# Designing an antibody against a Microviridae packaging protein

The target is a packaging protein from the Microviridae, a family of small DNA bacteriophages. The site comprises a helical face, a short strand and the loop that follows it.

Target sequence: MILCKYTIYDSALEAYHQDYSLENDAIALRQFADMANEETQIAKNPEDYSLWRIGTFETTTGELTPEEPTCIAKAHERCDTIQKNKK

Starting antibody Fv, heavy and light variable domains: VH: QVQLVQSGAEVKKPGASVKVSCKASGYNFIMSEINWMRQAPGQGLEWMGWIFVYDDDLKYADKFQGRVTFTLDTSISTAYMELSRLRSDDTAVYYCARFLTGLGIYISYWGQGTLVTVSS VL: DVVMTQSPLSLPVTLGQPASISCRSSQSLLDSNGNTLLHWYLQKPGQSPQLLIYKVSNRASGVPDRFSGSGSGTDFTLKISRVEAEDVGVYYCMQSLQEPLTFGQGTKLEIK

Folding the sequences together gives this model.
Amino acid sequence: MILCKYTIYDSALEAYHQDYSLENDAIALRQFADMANEETQIAKNPEDYSLWRIGTFETTTGELTPEEPTCIAKAHERCDTIQKNKK
Amino acid sequence: QVQLVQSGAEVKKPGASVKVSCKASGYNFIMSEINWMRQAPGQGLEWMGWIFVYDDDLKYADKFQGRVTFTLDTSISTAYMELSRLRSDDTAVYYCARFLTGLGIYISYWGQGTLVTVSS
Amino acid sequence: DVVMTQSPLSLPVTLGQPASISCRSSQSLLDSNGNTLLHWYLQKPGQSPQLLIYKVSNRASGVPDRFSGSGSGTDFTLKISRVEAEDVGVYYCMQSLQEPLTFGQGTKLEIK
């Protein structure tokens, strides 16, 4: 099974959180959105946080494949690259 | 404080359309999902669907597919539900509600409701 | 669709006495992560519904500890240890495992 790899960038610290794996961007976005509305640092300072996809992980082979980082979301505004084709 | 404030009651004739607004405040609106429900007089609750504000992804309940449209105006933190080709059994109180769980699986805040009456 | 069945539909209770409401689902509400997606709402007279209990047994913020939820699989119970006047209203269970999201028929709690 192919999982996507994600991380959260904290621009105030100029650092990334520990990476994690989820099935797809939609699940990652929903988890990130919940964090932005719970009692978290992301909720307190949404302008500092963004969600990034950075690669894939194959659970059968253990293969990690890096990809060019893609901004999935910012906690305070839409990314300019978000597509609206799912209506 | 989290608030969802809906537009006022409406009286419509059969065949018309209604558009209910739901203005959100007190939370990160763009990072949220809005659900729509209705409740006919003296009856229980019926789910109509959801819209996810960040990417406009949405789902309509099959019963309403083809008659209902969800839209957003993020500049004023407002969601809209439009129901077309109204009939008398569409008379109900319509609610907007917000998801607020890390697992994304329950509704925690509701608007005050909007009575829509459909009569000749 | 997942059918949610509540009993009783009408529940007259003496102030200070316990109350119990049952909810049964037509299928298990357990998800693949081990969460049971059953929630309870209270709709007080003239008000919109409000969240009371989420995921079977977790009280929402501001909900008194006299409210408790239990159950597993398809059978769930909401208990009020001592009914107060402010508890009057209609109680709904709701499942969020599958779309369409579905509610029980409601249990109207009244003071005798």

Every structure and outcome here is computed, and none has been tested in the laboratory. Numbering runs sequentially along each chain. Antibody residues are marked heavy or light, and the residues they contact belong to the target. Each design is built on the best design so far and compared with it.

## The heavy loops around target Arg30 and Arg78

What happens on changing heavy asparagine 28 to arginine, methionine 31 to phenylalanine and glycine 104 to phenylalanine? Heavy Asn28 hydrogen-bonds to target Asn37 and Ala75. Heavy Met31 lies against Phe32, Ala33, Ala36 and Ala75, while heavy Gly104 has no lasting contact.

The result is a predicted loss, so the starting design stays. The antibody cannot be placed reliably on the target. Larger side chains may crowd the interface, but no single replacement can be blamed.

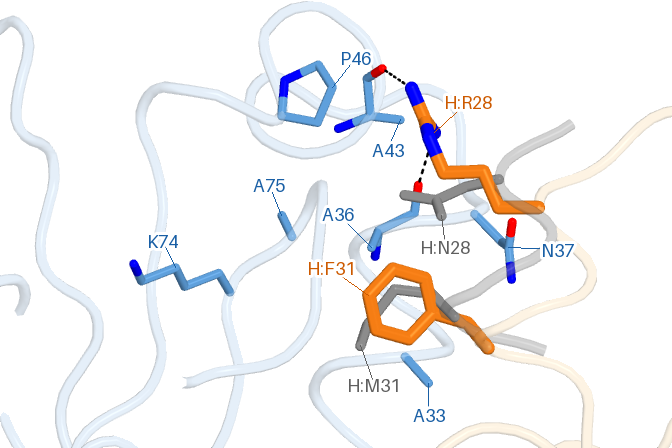
Heavy methionine 31 to phenylalanine and asparagine 28 to arginine near target Ala36, Asn37 and Ala75, with old side chains gray, new ones orange and target residues blue. These views use one predicted model apiece and draw its polar contacts as dashes; the text counts only contacts that most of the models share.

How does heavy aspartate 56 to glutamate fare? The aspartate forms a salt bridge with target Arg78.

The score is essentially unchanged, and aspartate stays. Glutamate makes the same bridge, which suggests that this charge pair can accommodate an extra methylene group.

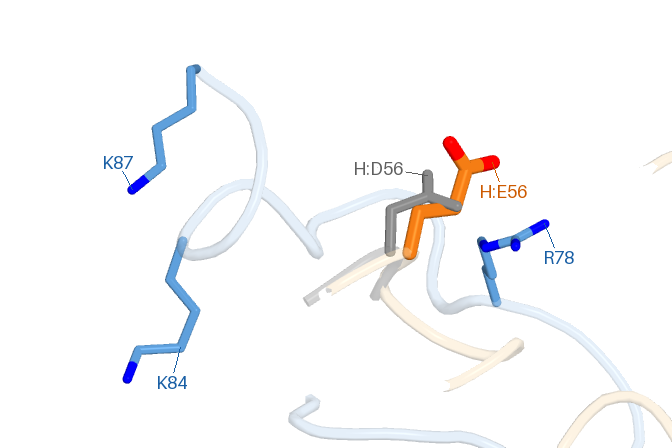
Heavy aspartate 56 to glutamate, with target Arg78, Lys84 and Lys87.

What follows from heavy glycine 102 to arginine? This CDR-H3 glycine only grazes target Asp34.

The two designs come out about level, and glycine is retained. The arginine rests against target Arg30, bringing positive charges together. Added contact and repulsion may roughly cancel.

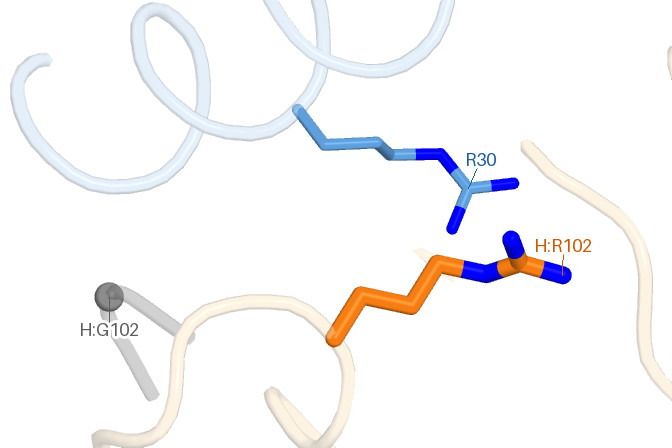
Heavy glycine 102 to arginine beside target Arg30, with the old antibody laid onto the new pose.

What does heavy valine 53 to glutamate do? The valine hydrogen-bonds to target Arg78 through its backbone.

This design is far inferior by the score and is dropped. No dependable binding arrangement emerges. An acid near an arginine might seem attractive, but a backbone bond does not mean the side chain is positioned for a salt bridge. Valine may instead support the shape of CDR-H2.

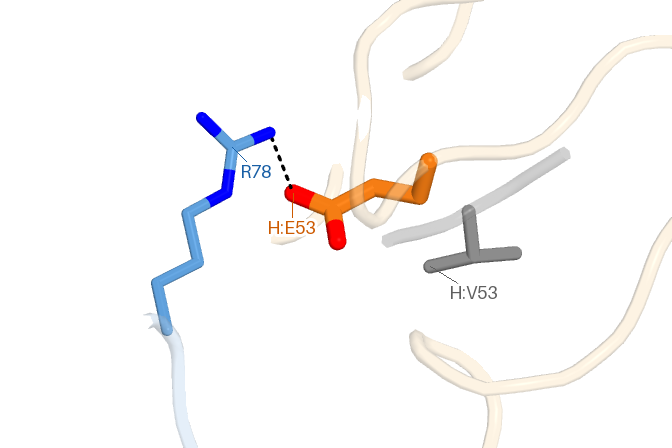
Heavy valine 53 to glutamate, with target Arg78.

How does heavy isoleucine 30 to leucine compare? This CDR-H1 residue leans on Glu77 and Arg78 in the target loop.

The modelled interaction gets stronger, and leucine is carried forward. Its partners are the same, so the contacts alone do not explain the gain. Leucine branches farther from the backbone and may fit this surface more comfortably.

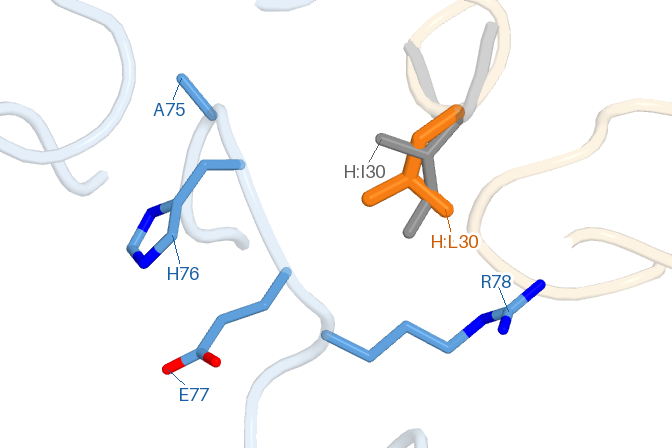
Heavy isoleucine 30 to leucine, with target Ala75, His76, Glu77 and Arg78.

What comes of combining heavy leucine 30 to histidine, phenylalanine 52 to glutamate and tyrosine 54 to valine? Heavy Leu30 touches target Glu77 and Arg78, and heavy Phe52 covers Leu29, Arg30 and Ala33. Heavy Tyr54 nestles among Leu29, Ala73, Glu77, Arg78 and Ile82, hydrogen-bonding to the backbone of Lys74, Glu77 and Cys79.

A large predicted loss rules this design out, and its position on the target is uncertain. Removing both aromatic rings and the tyrosine hydroxyl plausibly costs packing and hydrogen bonds, though the replacements cannot be judged separately.

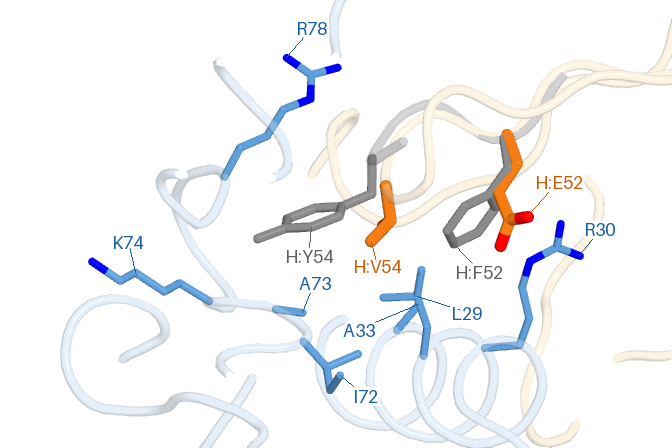
Heavy tyrosine 54 to valine and phenylalanine 52 to glutamate, laid onto the earlier pose near target Leu29, Arg30, Ala73 and Arg78.

## The target helix, CDR-H3 and CDR-H1

What is the effect of heavy leucine 103 to phenylalanine? The leucine touches Gln31 on the target helix.

The score hardly moves, and the replacement is not adopted. The ring reaches Asp34 and Met35 as well as Gln31, so a broader contact need not bring a predicted gain.

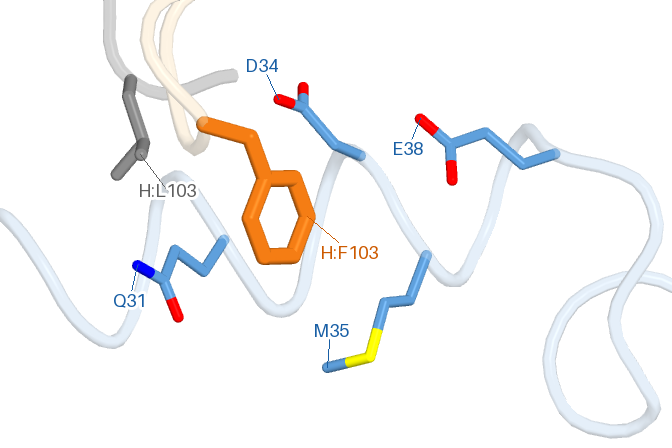
Heavy leucine 103 to phenylalanine near target Gln31, Asp34 and Met35, with the old antibody laid onto the new pose.

What if heavy leucine 103 to phenylalanine comes with heavy methionine 31 to leucine and phenylalanine 99 to arginine? Heavy Leu103 meets target Gln31, heavy Met31 occupies the patch of Phe32, Ala33, Ala36 and Ala75, and heavy Phe99 has no regular target partner.

The combination is superior by the score, and all three replacements are kept. Heavy Leu31 preserves methionine's packing and its backbone bond to Asn37. Heavy Phe103 again spans Gln31, Asp34 and Met35, now with a backbone bond to Asp34, while heavy Arg99 makes no lasting contact. Since heavy Phe103 alone changes little, the gain probably involves one or both of the others, perhaps through leucine's lower flexibility or a shift in CDR-H3.

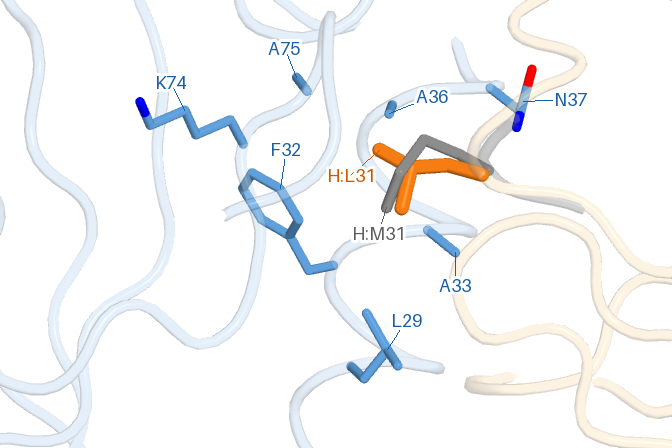
Heavy methionine 31 to leucine, with target Phe32, Ala33, Ala36 and Ala75.

How do heavy asparagine 28 to arginine, leucine 30 to isoleucine and leucine 31 to phenylalanine fare together? The asparagine bonds to target Asn37 and Ala75, heavy Leu30 meets Glu77 and Arg78, and heavy Leu31 covers the patch around Phe32.

The modelled interaction gets much weaker, and none is kept. Heavy Arg28 trades the Ala75 bond for bonds to the backbone of Ala36 and Ala43, and touches Pro46. Heavy Ile30 and Phe31 keep the earlier packing partners, but the latter loses its backbone bond to Asn37. The bridge from heavy Asp56 to Arg78 also disappears. Bulkier residues may displace the antibody, though their individual effects are unresolved.

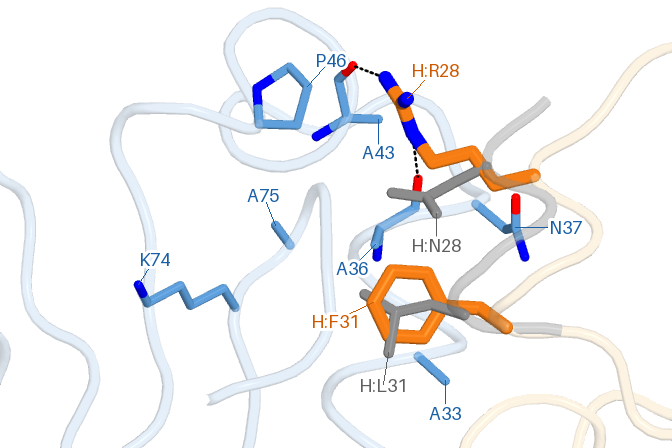
Heavy leucine 31 to phenylalanine and asparagine 28 to arginine, with target Ala36, Asn37, Ala43 and Pro46.

## CDR-L3 and the helical face

What happens with light glutamate 99 to aspartate? This CDR-L3 residue makes no sustained contact with the target.

A predicted gain makes this the best design so far. Light Asp99 has no steady partner either, but target Arg30 switches its salt bridge from heavy Glu33 to heavy Asp57, and heavy Gly104 gains a backbone bond to Asp34. The shorter acid probably acts indirectly, by altering how the heavy loops settle.

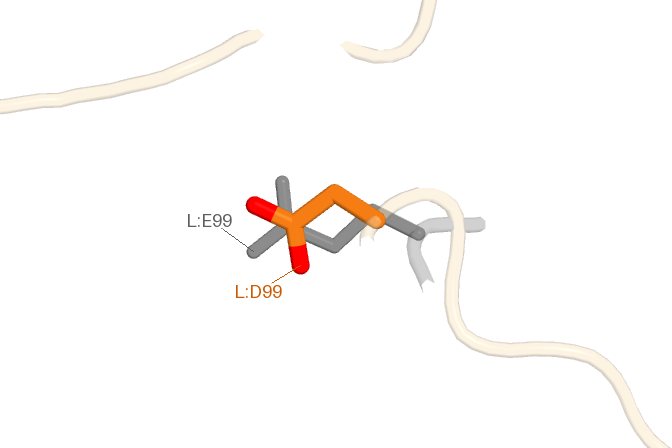
Light glutamate 99 to aspartate, with no target residue close enough to be drawn.

What about heavy leucine 31 to aspartate? The leucine sits against target Phe32, Ala33, Ala36 and Ala75.

By the score this design is far inferior, so leucine stays. No convincing complex is predicted. The likely reason is that a carboxylate must shed water to enter this nonpolar patch and finds no compensating charge there.

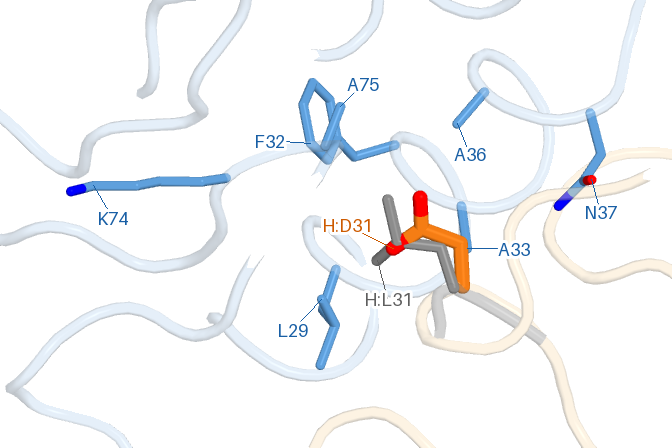
Heavy leucine 31 to aspartate, laid onto the earlier pose near target Phe32, Ala33, Ala36 and Ala75.

What results from heavy leucine 30 to isoleucine, leucine 31 to methionine and aspartate 56 to glutamate? The leucines contact the target loop and the nonpolar patch respectively, and the aspartate pairs with Arg78.

The predicted loss is large, and the design is discarded. Heavy Met31 and Glu56 maintain the earlier contacts, but heavy Ile30 no longer holds against Glu77 and Arg78. Target Arg30 leaves heavy Asp57 for heavy Glu33 and Thr101. Lost packing at heavy position 30 fits the earlier preference for leucine, but may not account for the whole drop.

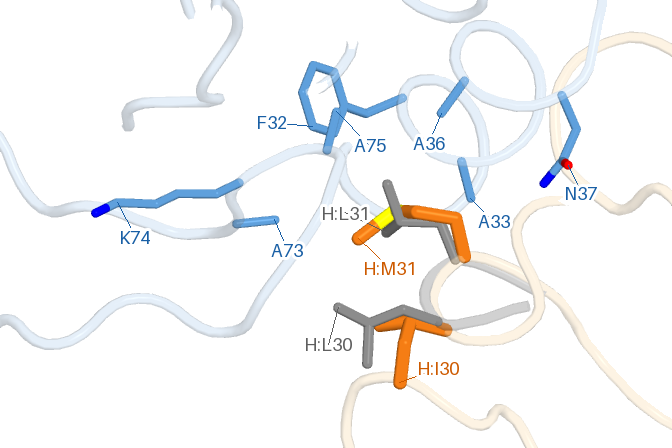
Heavy leucine 31 to methionine and leucine 30 to isoleucine, with target Phe32, Ala36, Asn37 and Ala75.

## CDR-H2 and the target loop

How does heavy valine 53 to proline turn out? Valine's link to the target is its backbone bond with Arg78.

The modelled interaction becomes far weaker, so valine remains. The bond survives, but heavy Leu31 loses target Phe32 and heavy Phe52 loses Ala33. Target Arg30 moves from heavy Asp57 to heavy Glu33, and heavy Ser32 gains a bond to Asn37. Proline's constrained backbone may reshape the loop and disturb neighbouring packing.

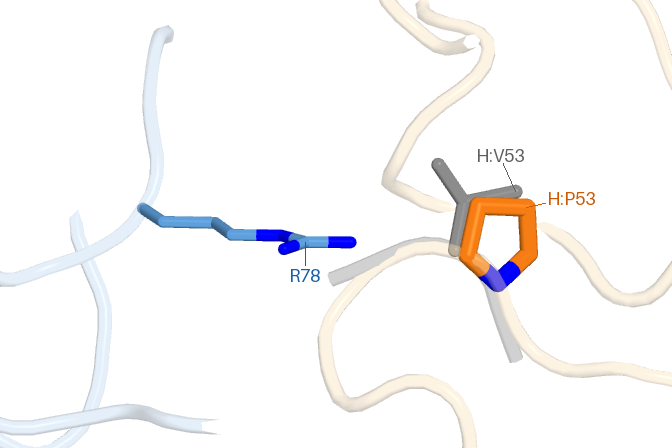
Heavy valine 53 to proline, with target Arg78.

And what of heavy valine 53 to aspartate, at that same backbone contact with target Arg78?

It brings a large predicted loss and is set aside. The antibody has no well-defined placement. With glutamate, proline and aspartate all faring poorly, the loop seems to depend on valine's nonpolar side chain and the backbone shape it favors.

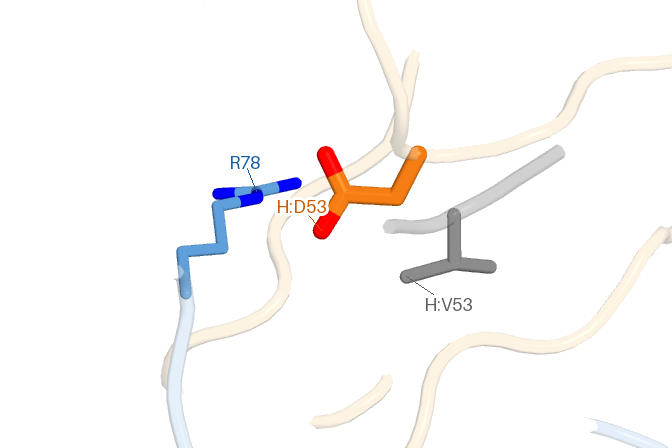
Heavy valine 53 to aspartate, laid onto the earlier pose beside target Arg78.

What does heavy leucine 58 to alanine do? The leucine has no persistent contact with the target.

The design is inferior by the score, and leucine is retained. Alanine makes no steady contact either, yet the bridge between heavy Asp56 and target Arg78 is gone. The larger side chain may brace CDR-H2 from within the antibody.

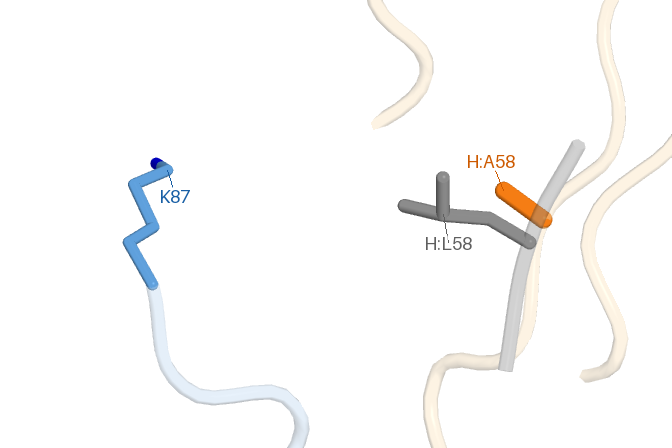
Heavy leucine 58 to alanine, with target Lys87.

What follows from heavy valine 53 to glutamate, tyrosine 54 to arginine and aspartate 56 to tyrosine? All the original residues engage target Arg78, and the tyrosine also bonds to the backbone of the target's strand and loop.

The predicted loss is large, and the best design so far stands. The new contacts cannot be assigned with confidence. Heavy Glu53 is already damaging alone, and adding a positive charge near Arg78 while removing its acidic partner probably compounds the problem.

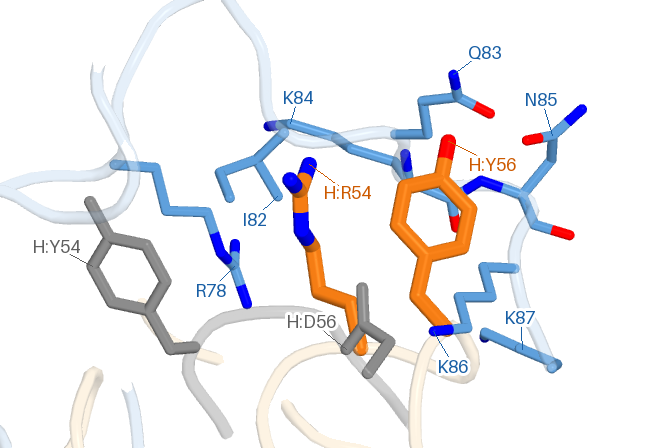
Heavy tyrosine 54 to arginine and aspartate 56 to tyrosine, laid onto the earlier pose near target Arg78, Ile82 and Lys84.

## The whole interface

The best design overall carries heavy isoleucine 30 to leucine, methionine 31 to leucine, phenylalanine 99 to arginine and leucine 103 to phenylalanine, plus light glutamate 99 to aspartate. It is far superior to the start by the score, and its interface is predicted with confidence.

Final sequence: VH: QVQLVQSGAEVKKPGASVKVSCKASGYNFLLSEINWMRQAPGQGLEWMGWIFVYDDDLKYADKFQGRVTFTLDTSISTAYMELSRLRSDDTAVYYCARRLTGFGIYISYWGQGTLVTVSS VL: DVVMTQSPLSLPVTLGQPASISCRSSQSLLDSNGNTLLHWYLQKPGQSPQLLIYKVSNRASGVPDRFSGSGSGTDFTLKISRVEAEDVGVYYCMQSLQDPLTFGQGTKLEIK

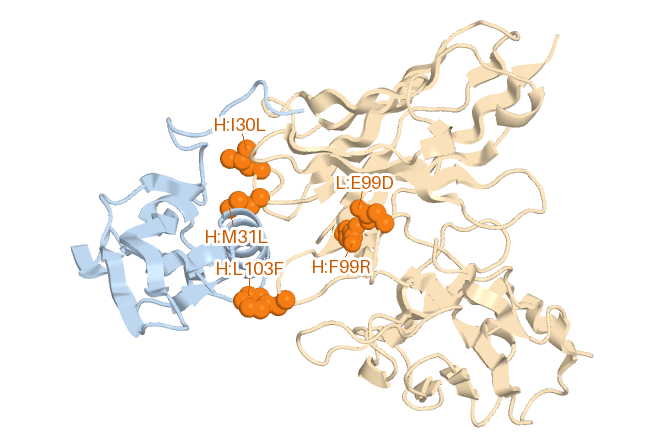
The final complex, with the target pale blue, the antibody pale orange and side chains that differ from the start as orange spheres.

The predictions favor an interface carried by the heavy chain. Leucine suits heavy position 30 against target Glu77 and Arg78, and a medium-sized nonpolar residue suits heavy position 31 on the patch around Phe32, with heavy Asn28 hydrogen-bonding alongside. Heavy Phe52 and Tyr54 supply aromatic packing, and the tyrosine also bonds to the target backbone, although neither is tested alone. Acids at heavy positions 56 and 57 pair with target Arg78 and Arg30, while the backbone of heavy residues 102 to 104 engages Asp34.

They also favor heavy Val53, heavy Leu58 and light Asp99, whose side chains probably help position the loops. They argue against an acid at heavy position 31, an acid or proline at heavy position 53, stripping the aromatic rings from CDR-H2, and the bulky pairing of heavy Arg28 with heavy Phe31.